The target is a DUF4404 family protein from Methylococcales, or possibly one domain of it. Its binding site is mostly helical, with some adjoining loop, and mixes charged side chains with hydrophobic patches.

Target sequence: MIQDTIVKINALIERADRLTSEQRRQLLDLIAQLQRDIQLIETVDHEQAQSVAVLAKLASHEYLRAEQNPELIAMAEKGLALAIEDYEESHPKLYQTLQSLCIALRGLGV

The binder is a nanobody, which starts as: EVQLQESGGGLVQAGGSLRLSCAASGRDISDLDTGWFRQAPGKEREFVAEIDGENDKLYYADSVKGRFTISRDNAKNTVYLQMNSLKPEDTAVYYCAADDAFGLGDIYWGQGTQVTVSS

Predicted starting complex, target first:
């Protein structure tokens, strides 16, 4: 389940033609870090780990699709922020990784 | 529920060609993200090629561009991967996959078919 979600996020990044090689490498590295961060919470809260993974997939999908929808991007970012709001203190690495992912996705332009 | 059945794998010499087929049942695949992933021993499963379910655009991993061609026959509910100019590094188990275009559902996987490219 969570592994399939990570596989799909990586596929979205790999298939996105408008990414430079550096942008693709940066995003793949962030997803690898995200996978490790999620694994740390999966053993104590599987449902929340799934929620974070699914929301990261949604954000990645909406940012990387050929024809972006600004309303769906805003919803995906808000959902992710809400899902991790309680984690800033308890899981700061996961929180930072997800913020870095959103920053990198926004930096794709458009 | 979608069921996926791969076929067409086998042993081939470097420079050769193979055509993989993935027959789907249970649901029409014409509006799903459908495609191929592969996994070599000791490696993570990696993206190979995909047809976008929303706009039918074709996507390929950089490592296979120009050598592999993905296609779909909607009447047969089947996805194909034509693999040309095969290299030993293409050796892997190839998996067919289908996913909702919105990305919120589970990925449906086939059982995998082995492709082995000898030098």
């Amino acid at each position: 389940m969570i592994q399939d979600t990570i596989v799909k996020i990586n596929a979205l990044i790999e298939r996105a033609d408008r990414l430079t090689s550096e942008q693709r490498r940066q995003l793949l590295d962030l997803i690898a870090q995200l996978q490790r961060d999620i694994q740390l919470i999966e053993t104590v809260d599987h449902e929340q780990a799934q929620s974070v993974a699914v929301l990261a997939k949604l954000a990645s999908h909406e940012y990387l699709r050929a024809e972006q929808n600004p309303e769906l991007i805003a919803m995906a970012e808000k959902g992710l922020a809400l899902a991790i709001e309680d984690y800033e203190e308890s899981h700061p690495k996961l929180y930072q990784t997800l913020q870095s992912l959103c920053i990198a996705l926004r930096g794709l332009g458009v | 529920e979608v069921q996926l059945q791969e076929s067409g794998g086998g042993l081939v010499q470097a420079g050769g060609s193979l055509r993989l087929s993935c027959a789907a049942s249970g649901r029409d695949i014409s509006d799903l993200d459908t495609g191929w992933f592969r996994q070599a021993p000791g490696k993570e499963r990696e993206f190979v090629a995909e047809i976008d379910g929303e706009n039918d655009k074709l996507y390929y991993a950089d490592s296979v561009k120009g050598r592999f061609t993905i296609s779909r026959d909607n009447a047969k509910n089947t996805v194909y991967l034509q693999m040309n100019s095969l290299k030993p590094e293409d050796t892997a188990v190839y998996y067919c996959a289908a996913d909702d275009a919105f990305g919120l559902g589970d990925i449906y996987w086939g059982q995998g078919t082995q492709v082995t490219v000898s030098s």

All structures and binding outcomes here are computed rather than measured, and they may be mistaken. Residues are numbered sequentially along each chain, not by an antibody scheme.

In the starting model, the binder's Asp33, Glu50, Asp52 and Asp99 form a network of salt bridges with the target's Lys8, Arg15 and Lys57. Framework residues Phe37, Phe47 and Trp109 lie against the target's first helix, while the CDR3 loop makes backbone hydrogen bonds to target Lys57 and His61. Each candidate is built from the best design so far, the parent, and compared with it. Substitutions carry forward only when a candidate becomes the new parent.

The first candidate changes aspartate 33 to tyrosine, tyrosine 59 to glycine and aspartate 99 to serine. Predicted binding is far weaker, with no reliable placement on the target. The two aspartates supply salt bridges to target Lys8, Arg15 and Lys57 in the parent, and the tyrosine rests on Arg15, so any of these losses could contribute.

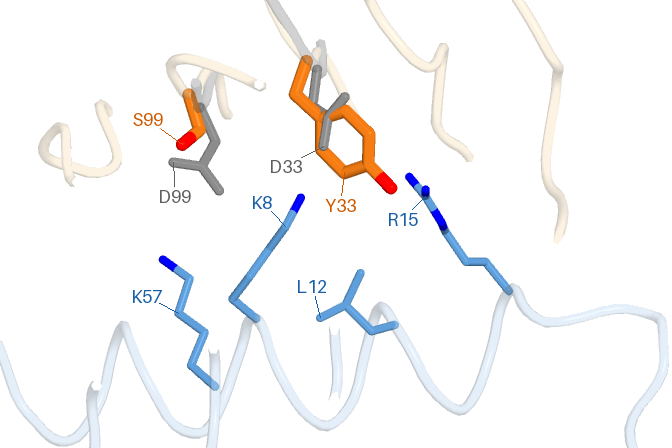
Aspartate 33 to tyrosine and aspartate 99 to serine are overlaid on the parent's pose, with old side chains gray, new ones orange, and target Lys8, Leu12, Arg15 and Lys57 blue. Here and below, any dashes link polar atoms that lie close in one sampled model; a bond that most other predictions lack is treated as absent in the text.

Changing aspartate 33 to asparagine alone scores about level with the parent. The neutral amide gives up both salt bridges and only grazes target Lys8, and three CDR3 contacts also disappear. A new bridge from binder Asp62 to target Arg24 may compensate.

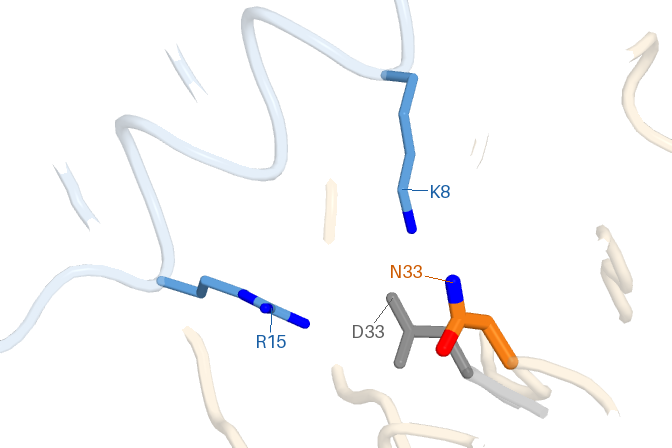
Aspartate 33 to asparagine is shown with target Lys8 and Arg15.

Aspartate 52 to lysine, tyrosine 59 to phenylalanine and glycine 103 to aspartate together make a much poorer predicted binder. No dependable complex emerges. A positive charge replaces a partner of target Arg15, so repulsion is plausible, although replacing the glycine could also disturb its backbone bond to target Lys57.

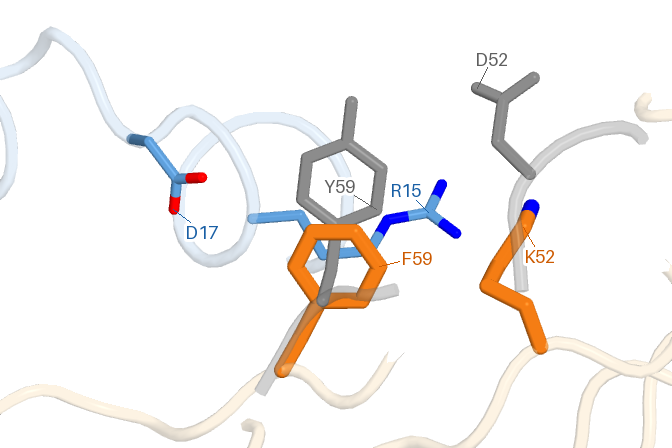
Tyrosine 59 to phenylalanine and aspartate 52 to lysine appear with target Arg15 and Asp17.

With aspartate 33 to arginine and aspartate 99 to glutamate, the candidate scores far below the parent, and its binding mode is uncertain. Arginine would face the like charges of target Lys8 and Arg15, while the longer acid at 99 may fit poorly between target Lys8 and Lys57.

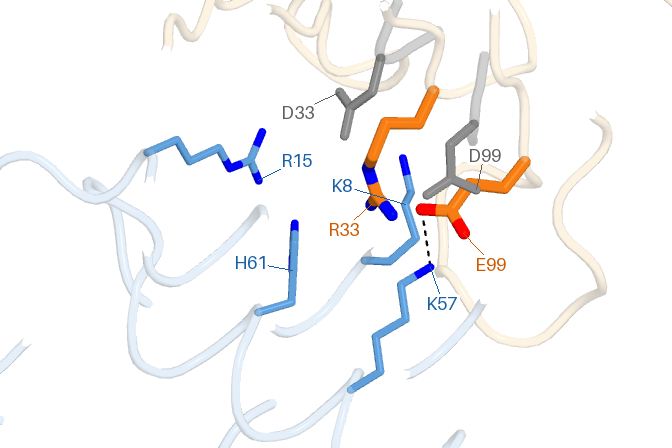
Aspartate 99 to glutamate and aspartate 33 to arginine are drawn with target Lys8, Arg15, Lys57 and His61.

Leucine 104 to alanine leaves predicted binding essentially unchanged. The residue trades contact with target Leu58 for Val54, and binder Ala101 loses its backbone bond to target His61. A large side chain seems unnecessary here.

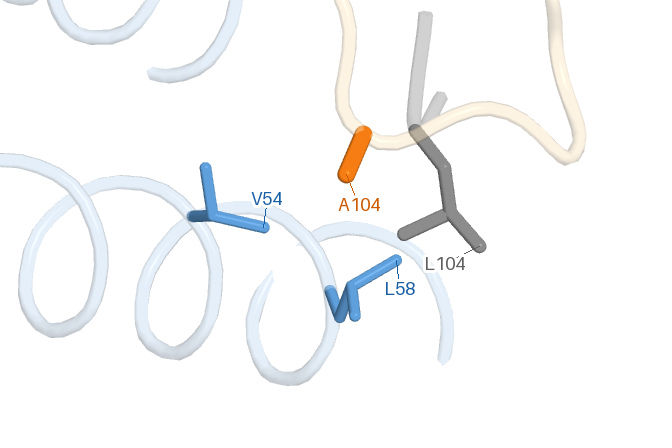
Leucine 104 to alanine is shown beside target Val54 and Leu58.

Shortening glutamate 50 to aspartate, in CDR2, is inferior by the score. Glutamate bridges both Lys8 and Arg15 of the target, whereas aspartate holds only Arg15. Binder Asp33 also loses its bridge to Lys8, and binder Glu54 its bridge to target Arg65. Despite some new contacts elsewhere, the network appears to need the longer reach.

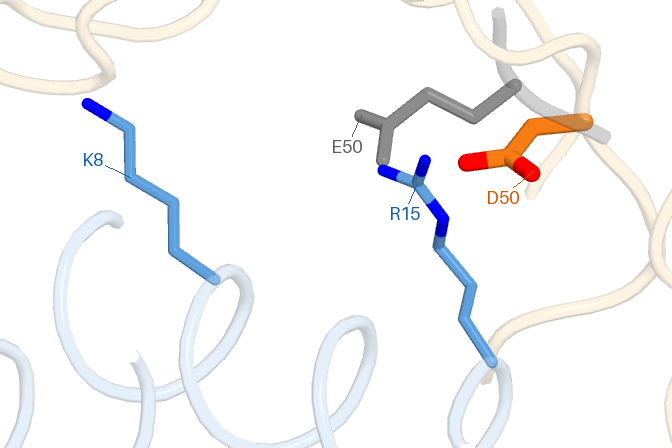
Glutamate 50 to aspartate appears with target Lys8 and Arg15.

The next candidate combines aspartate 33 to glutamate, aspartate 52 to tryptophan and aspartate 99 to glycine. Its predicted binding is much weaker, and it cannot be positioned with confidence. Position 33 stays acidic, but a bulky ring replaces a partner of target Arg15, and glycine cannot form the salt bridges to target Lys8 and Lys57.

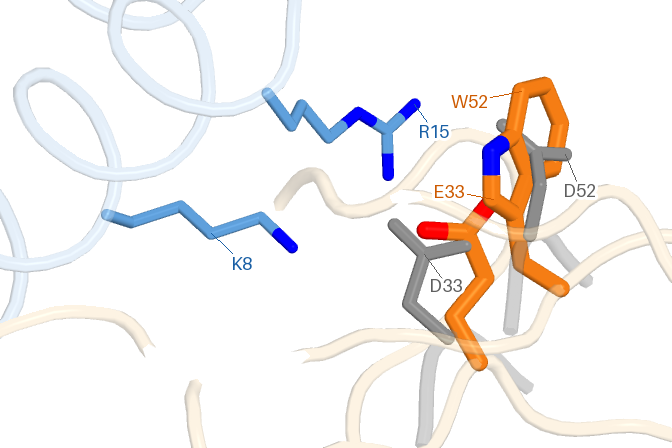
Aspartate 52 to tryptophan and aspartate 33 to glutamate are overlaid on the parent's pose near target Lys8 and Arg15.

Phenylalanine 102 to aspartate with aspartate 106 to isoleucine scores much like the parent. Either residue at 102 only brushes the target around His61. Position 106 lets go of target Met1, and binder Gly103 loses its backbone bond to target Lys57, suggesting that these contacts are dispensable.

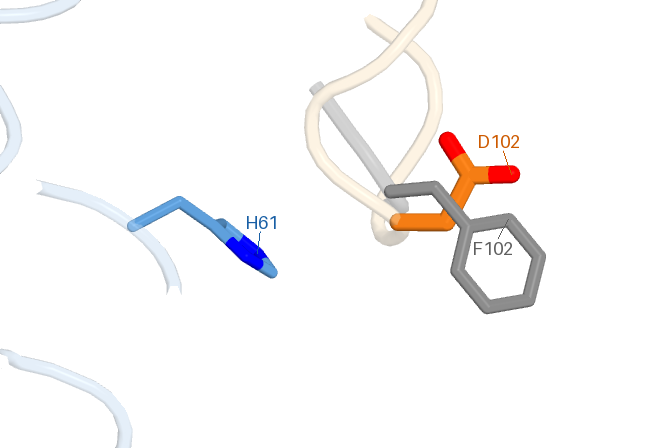
Phenylalanine 102 to aspartate is drawn with target His61.

Alanine 101 to isoleucine gives stronger predicted binding. In place of a backbone bond to target His61, this CDR3 residue now fits its branched side chain against target Lys8, Lys57 and His61. Lysines have long hydrocarbon stems, and covering them probably outweighs the lost contact between binder Leu104 and target Leu58. This candidate becomes the parent.

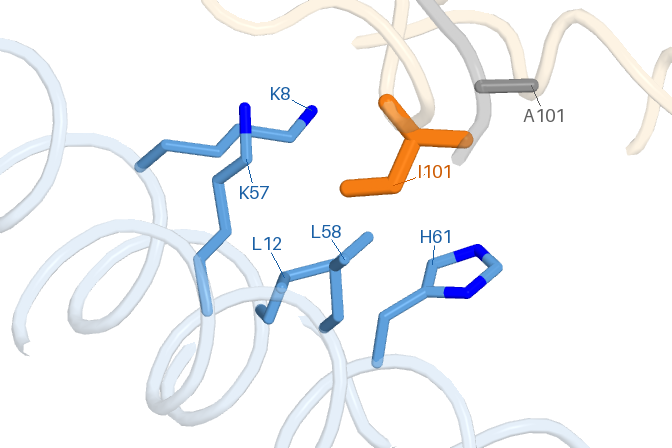
Alanine 101 to isoleucine is shown among target Lys8, Leu12, Lys57, Leu58 and His61, with the old binder overlaid on the new pose.

Glutamate 50 to glutamine plus aspartate 52 to glutamine is far inferior by the score, and yields no trustworthy complex. Amides can still make hydrogen bonds, but they lack the charge that pairs these positions with target Lys8 and Arg15. At least one of the two acids seems necessary.

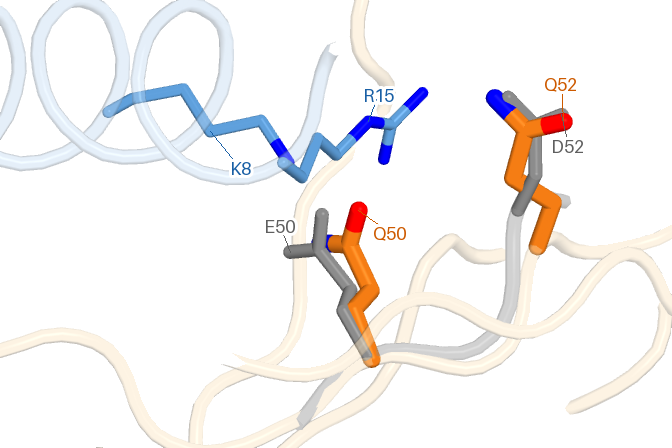
Glutamate 50 to glutamine and aspartate 52 to glutamine are overlaid on the parent's pose by target Lys8 and Arg15.

Lengthening aspartate 106 to glutamate makes little difference to predicted binding. The aspartate hydrogen bonds to the backbone of target Met1 but sits near the like charge of target Asp4. Glutamate hardly meets either, so a favorable and an unfavorable contact may vanish together.

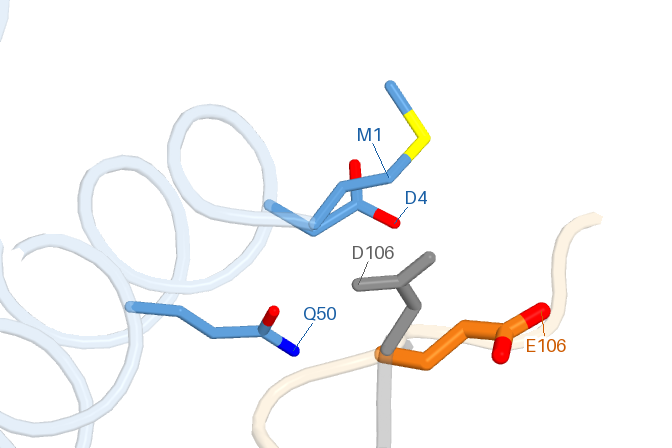
Aspartate 106 to glutamate appears with target Met1, Asp4 and Gln50.

A candidate carrying glutamate 50 to arginine and phenylalanine 102 to valine scores far below the parent, with its placement unresolved. The phenylalanine has little contact to lose, so the likelier cause is the reversed charge facing target Lys8 and Arg15.

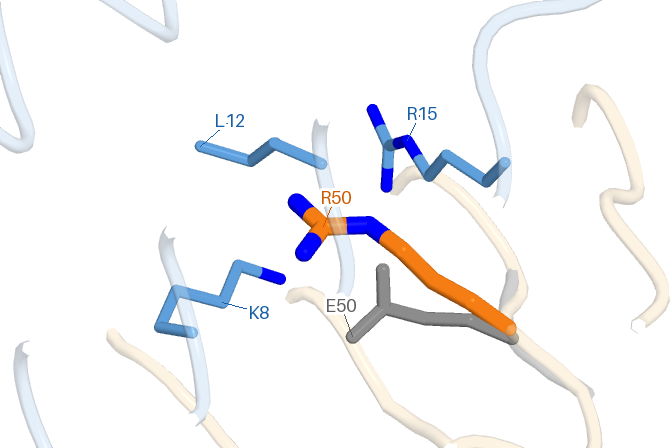
Glutamate 50 to arginine is overlaid on the parent's pose with target Lys8, Leu12 and Arg15.

Changing glycine 103 to threonine, aspartate 106 to tyrosine and isoleucine 107 to valine produces a much poorer predicted binder. The parent's Ile107 covers target Asp4, Val7 and Lys8. Valine might cover less, and the other substitutions could reshape CDR3, but without a credible complex the cause remains open.

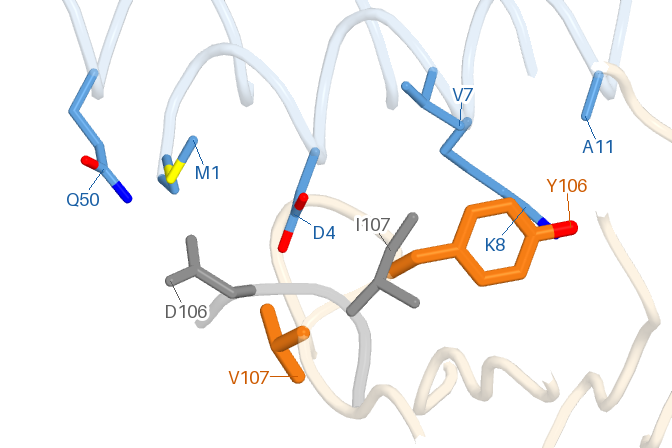
Aspartate 106 to tyrosine and isoleucine 107 to valine are overlaid on the parent's pose near target Met1, Asp4, Val7 and Lys8.

Phenylalanine 102 to tyrosine scores above the parent. Where phenylalanine only skims target Leu58 and Glu62, tyrosine settles onto Leu58 and hydrogen bonds to target Glu62 and Arg65. A ring with a polar tip appears to suit this hydrophobic patch with charged edges. The substitution is carried forward.

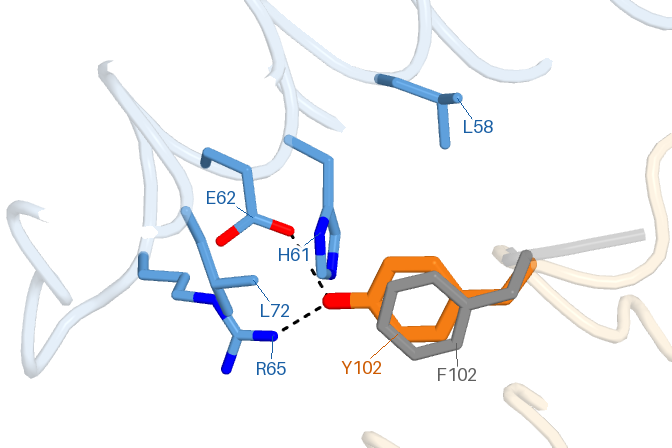
Phenylalanine 102 to tyrosine is drawn with target Leu58, His61, Glu62, Arg65 and Leu72.

Changing the binder's lysine 57 to arginine and aspartate 106 to glutamate gives a comparable predicted binder. Both basic residues make only glancing contact with target Ala66. The glutamate still touches target Met1 but loses the hydrogen bond and the closeness to target Asp4.

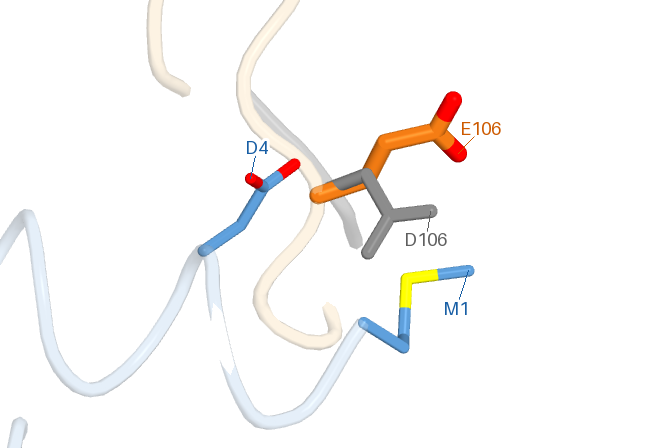
Aspartate 106 to glutamate is shown with target Met1 and Asp4.

Aspartate 106 to glutamate alone, on this same parent, also scores about even. Again only the packing against target Met1 remains. Comparison with the previous candidate suggests that the arginine has little effect in this background.

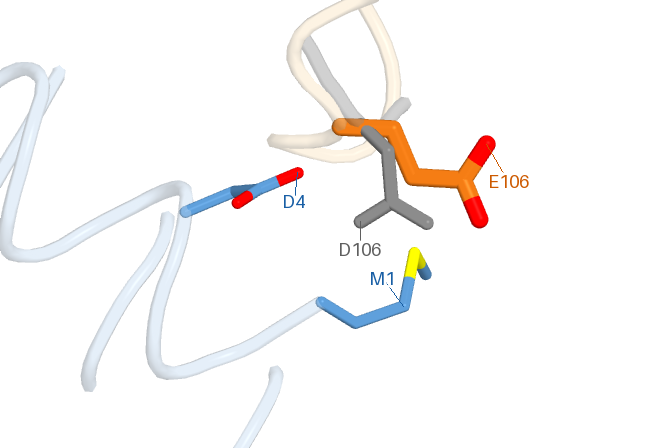
Target Met1 and Asp4 are drawn beside aspartate 106 to glutamate.

With aspartate 99 to alanine, predicted binding is far weaker, and no convincing arrangement is found. In the parent, this CDR3 acid both lies against target Lys8 and pairs with its charge. This single substitution singles out Asp99 as a likely anchor, and may help explain the earlier combinations that alter it.

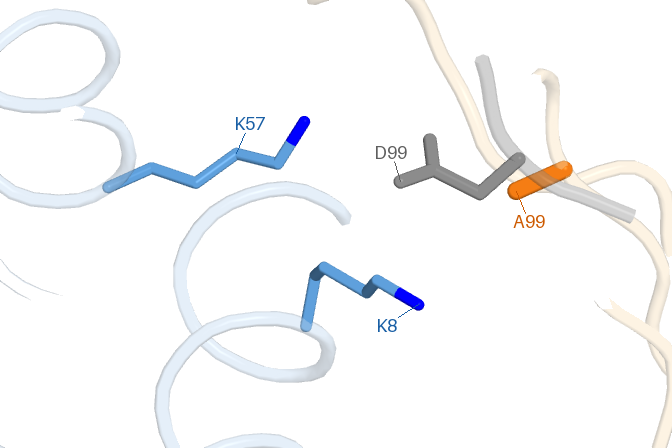
Aspartate 99 to alanine appears with target Lys8 and Lys57.

Pairing the binder's lysine 57 to arginine with tyrosine 102 to isoleucine is superior by the score. Isoleucine gives up the tyrosine's contacts for target Leu72, while the arginine still scarcely reaches target Ala66. Elsewhere, binder Asp33, Asp52 and Ile101 gain contacts with target Lys8, His61 and Leu58 respectively, as contacts with target Met1, Glu14 and Asp17 are lost. The gain may reflect this wider adjustment and cannot be assigned to either substitution alone. Both pass into the new parent.

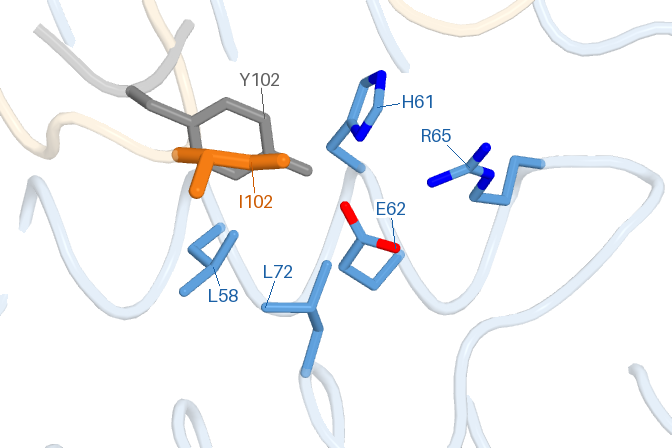
Tyrosine 102 to isoleucine is shown with target Leu58, His61, Glu62, Arg65 and Leu72.

Aspartate 33 to glutamate, isoleucine 102 to tyrosine and leucine 104 to serine together make a better predicted binder. Glu33, in CDR1, keeps the bridges to target Lys8 and Arg15 and adds packing and a hydrogen bond with target His61. Tyr102 lies against target Leu58, Glu62, Leu72 and Met75, hydrogen bonding to Glu62, while Ser104 largely withdraws from target Val54 and Leu58. Binder Asp52 swaps its bond to His61 for a bridge to target Arg65. The individual contributions are unknown, and all three substitutions are kept.

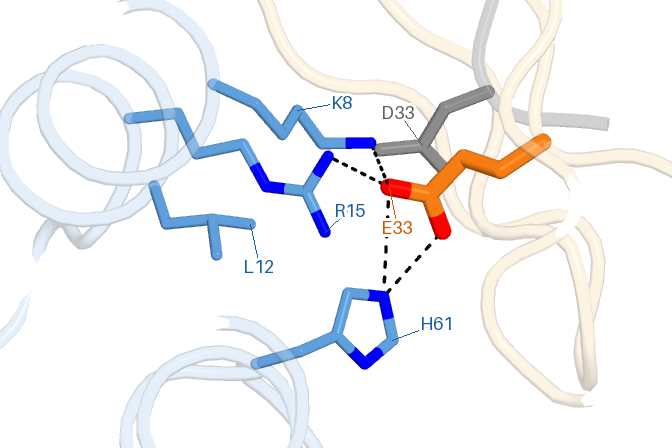
Aspartate 33 to glutamate is drawn with target Lys8, Leu12, Arg15 and His61.

This candidate is the best overall, with a confidently modelled interface and far stronger predicted binding than the starting nanobody. It differs from the start in carrying Glu33, Arg57, Ile101, Tyr102 and Ser104. In its model, Arg57 rests on target Ala66 and forms a salt bridge with target Glu67.

Final sequence: EVQLQESGGGLVQAGGSLRLSCAASGRDISDLETGWFRQAPGKEREFVAEIDGENDRLYYADSVKGRFTISRDNAKNTVYLQMNSLKPEDTAVYYCAADDIYGSGDIYWGQGTQVTVSS

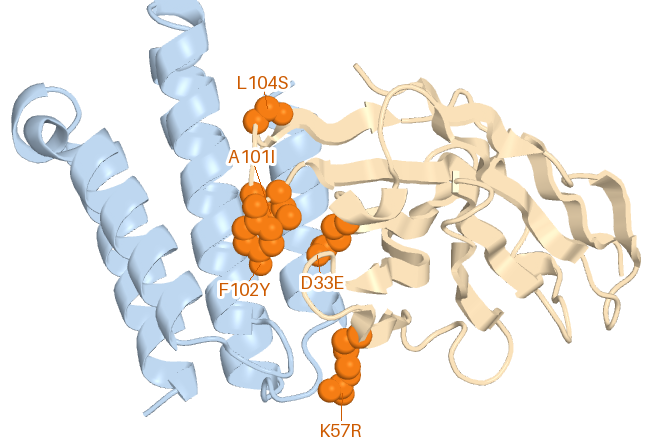
The whole final complex has the target pale blue, the binder pale orange, and side chains that differ from the start as orange spheres.

Against this target, the predictions favor an acidic cluster facing Lys8, Arg15 and Lys57. The clearest cases are binder Asp99 and Glu50, where even a shorter acid at 50 costs something. Binder Asp52 and Glu33 complete the cluster, although 52 is never varied alone and 33 tolerates asparagine. In CDR3, they favor isoleucine at 101 against target His61, and at 102 a side chain that reaches the target's Leu58 and Leu72 patch: tyrosine in the best design, isoleucine in its parent. Binder Phe37, Phe47, Ile107 and Trp109 cover the first helix in the model, though their separate importance is untested. Binder positions 104 and 106 accept several kinds of side chain. The predictions disfavor removing the acid at 99 or neutralizing 50 and 52 together, and they disfavor every tested combination that puts a positive charge or a bulky ring into the acidic cluster, as well as the joint change at 103, 106 and 107.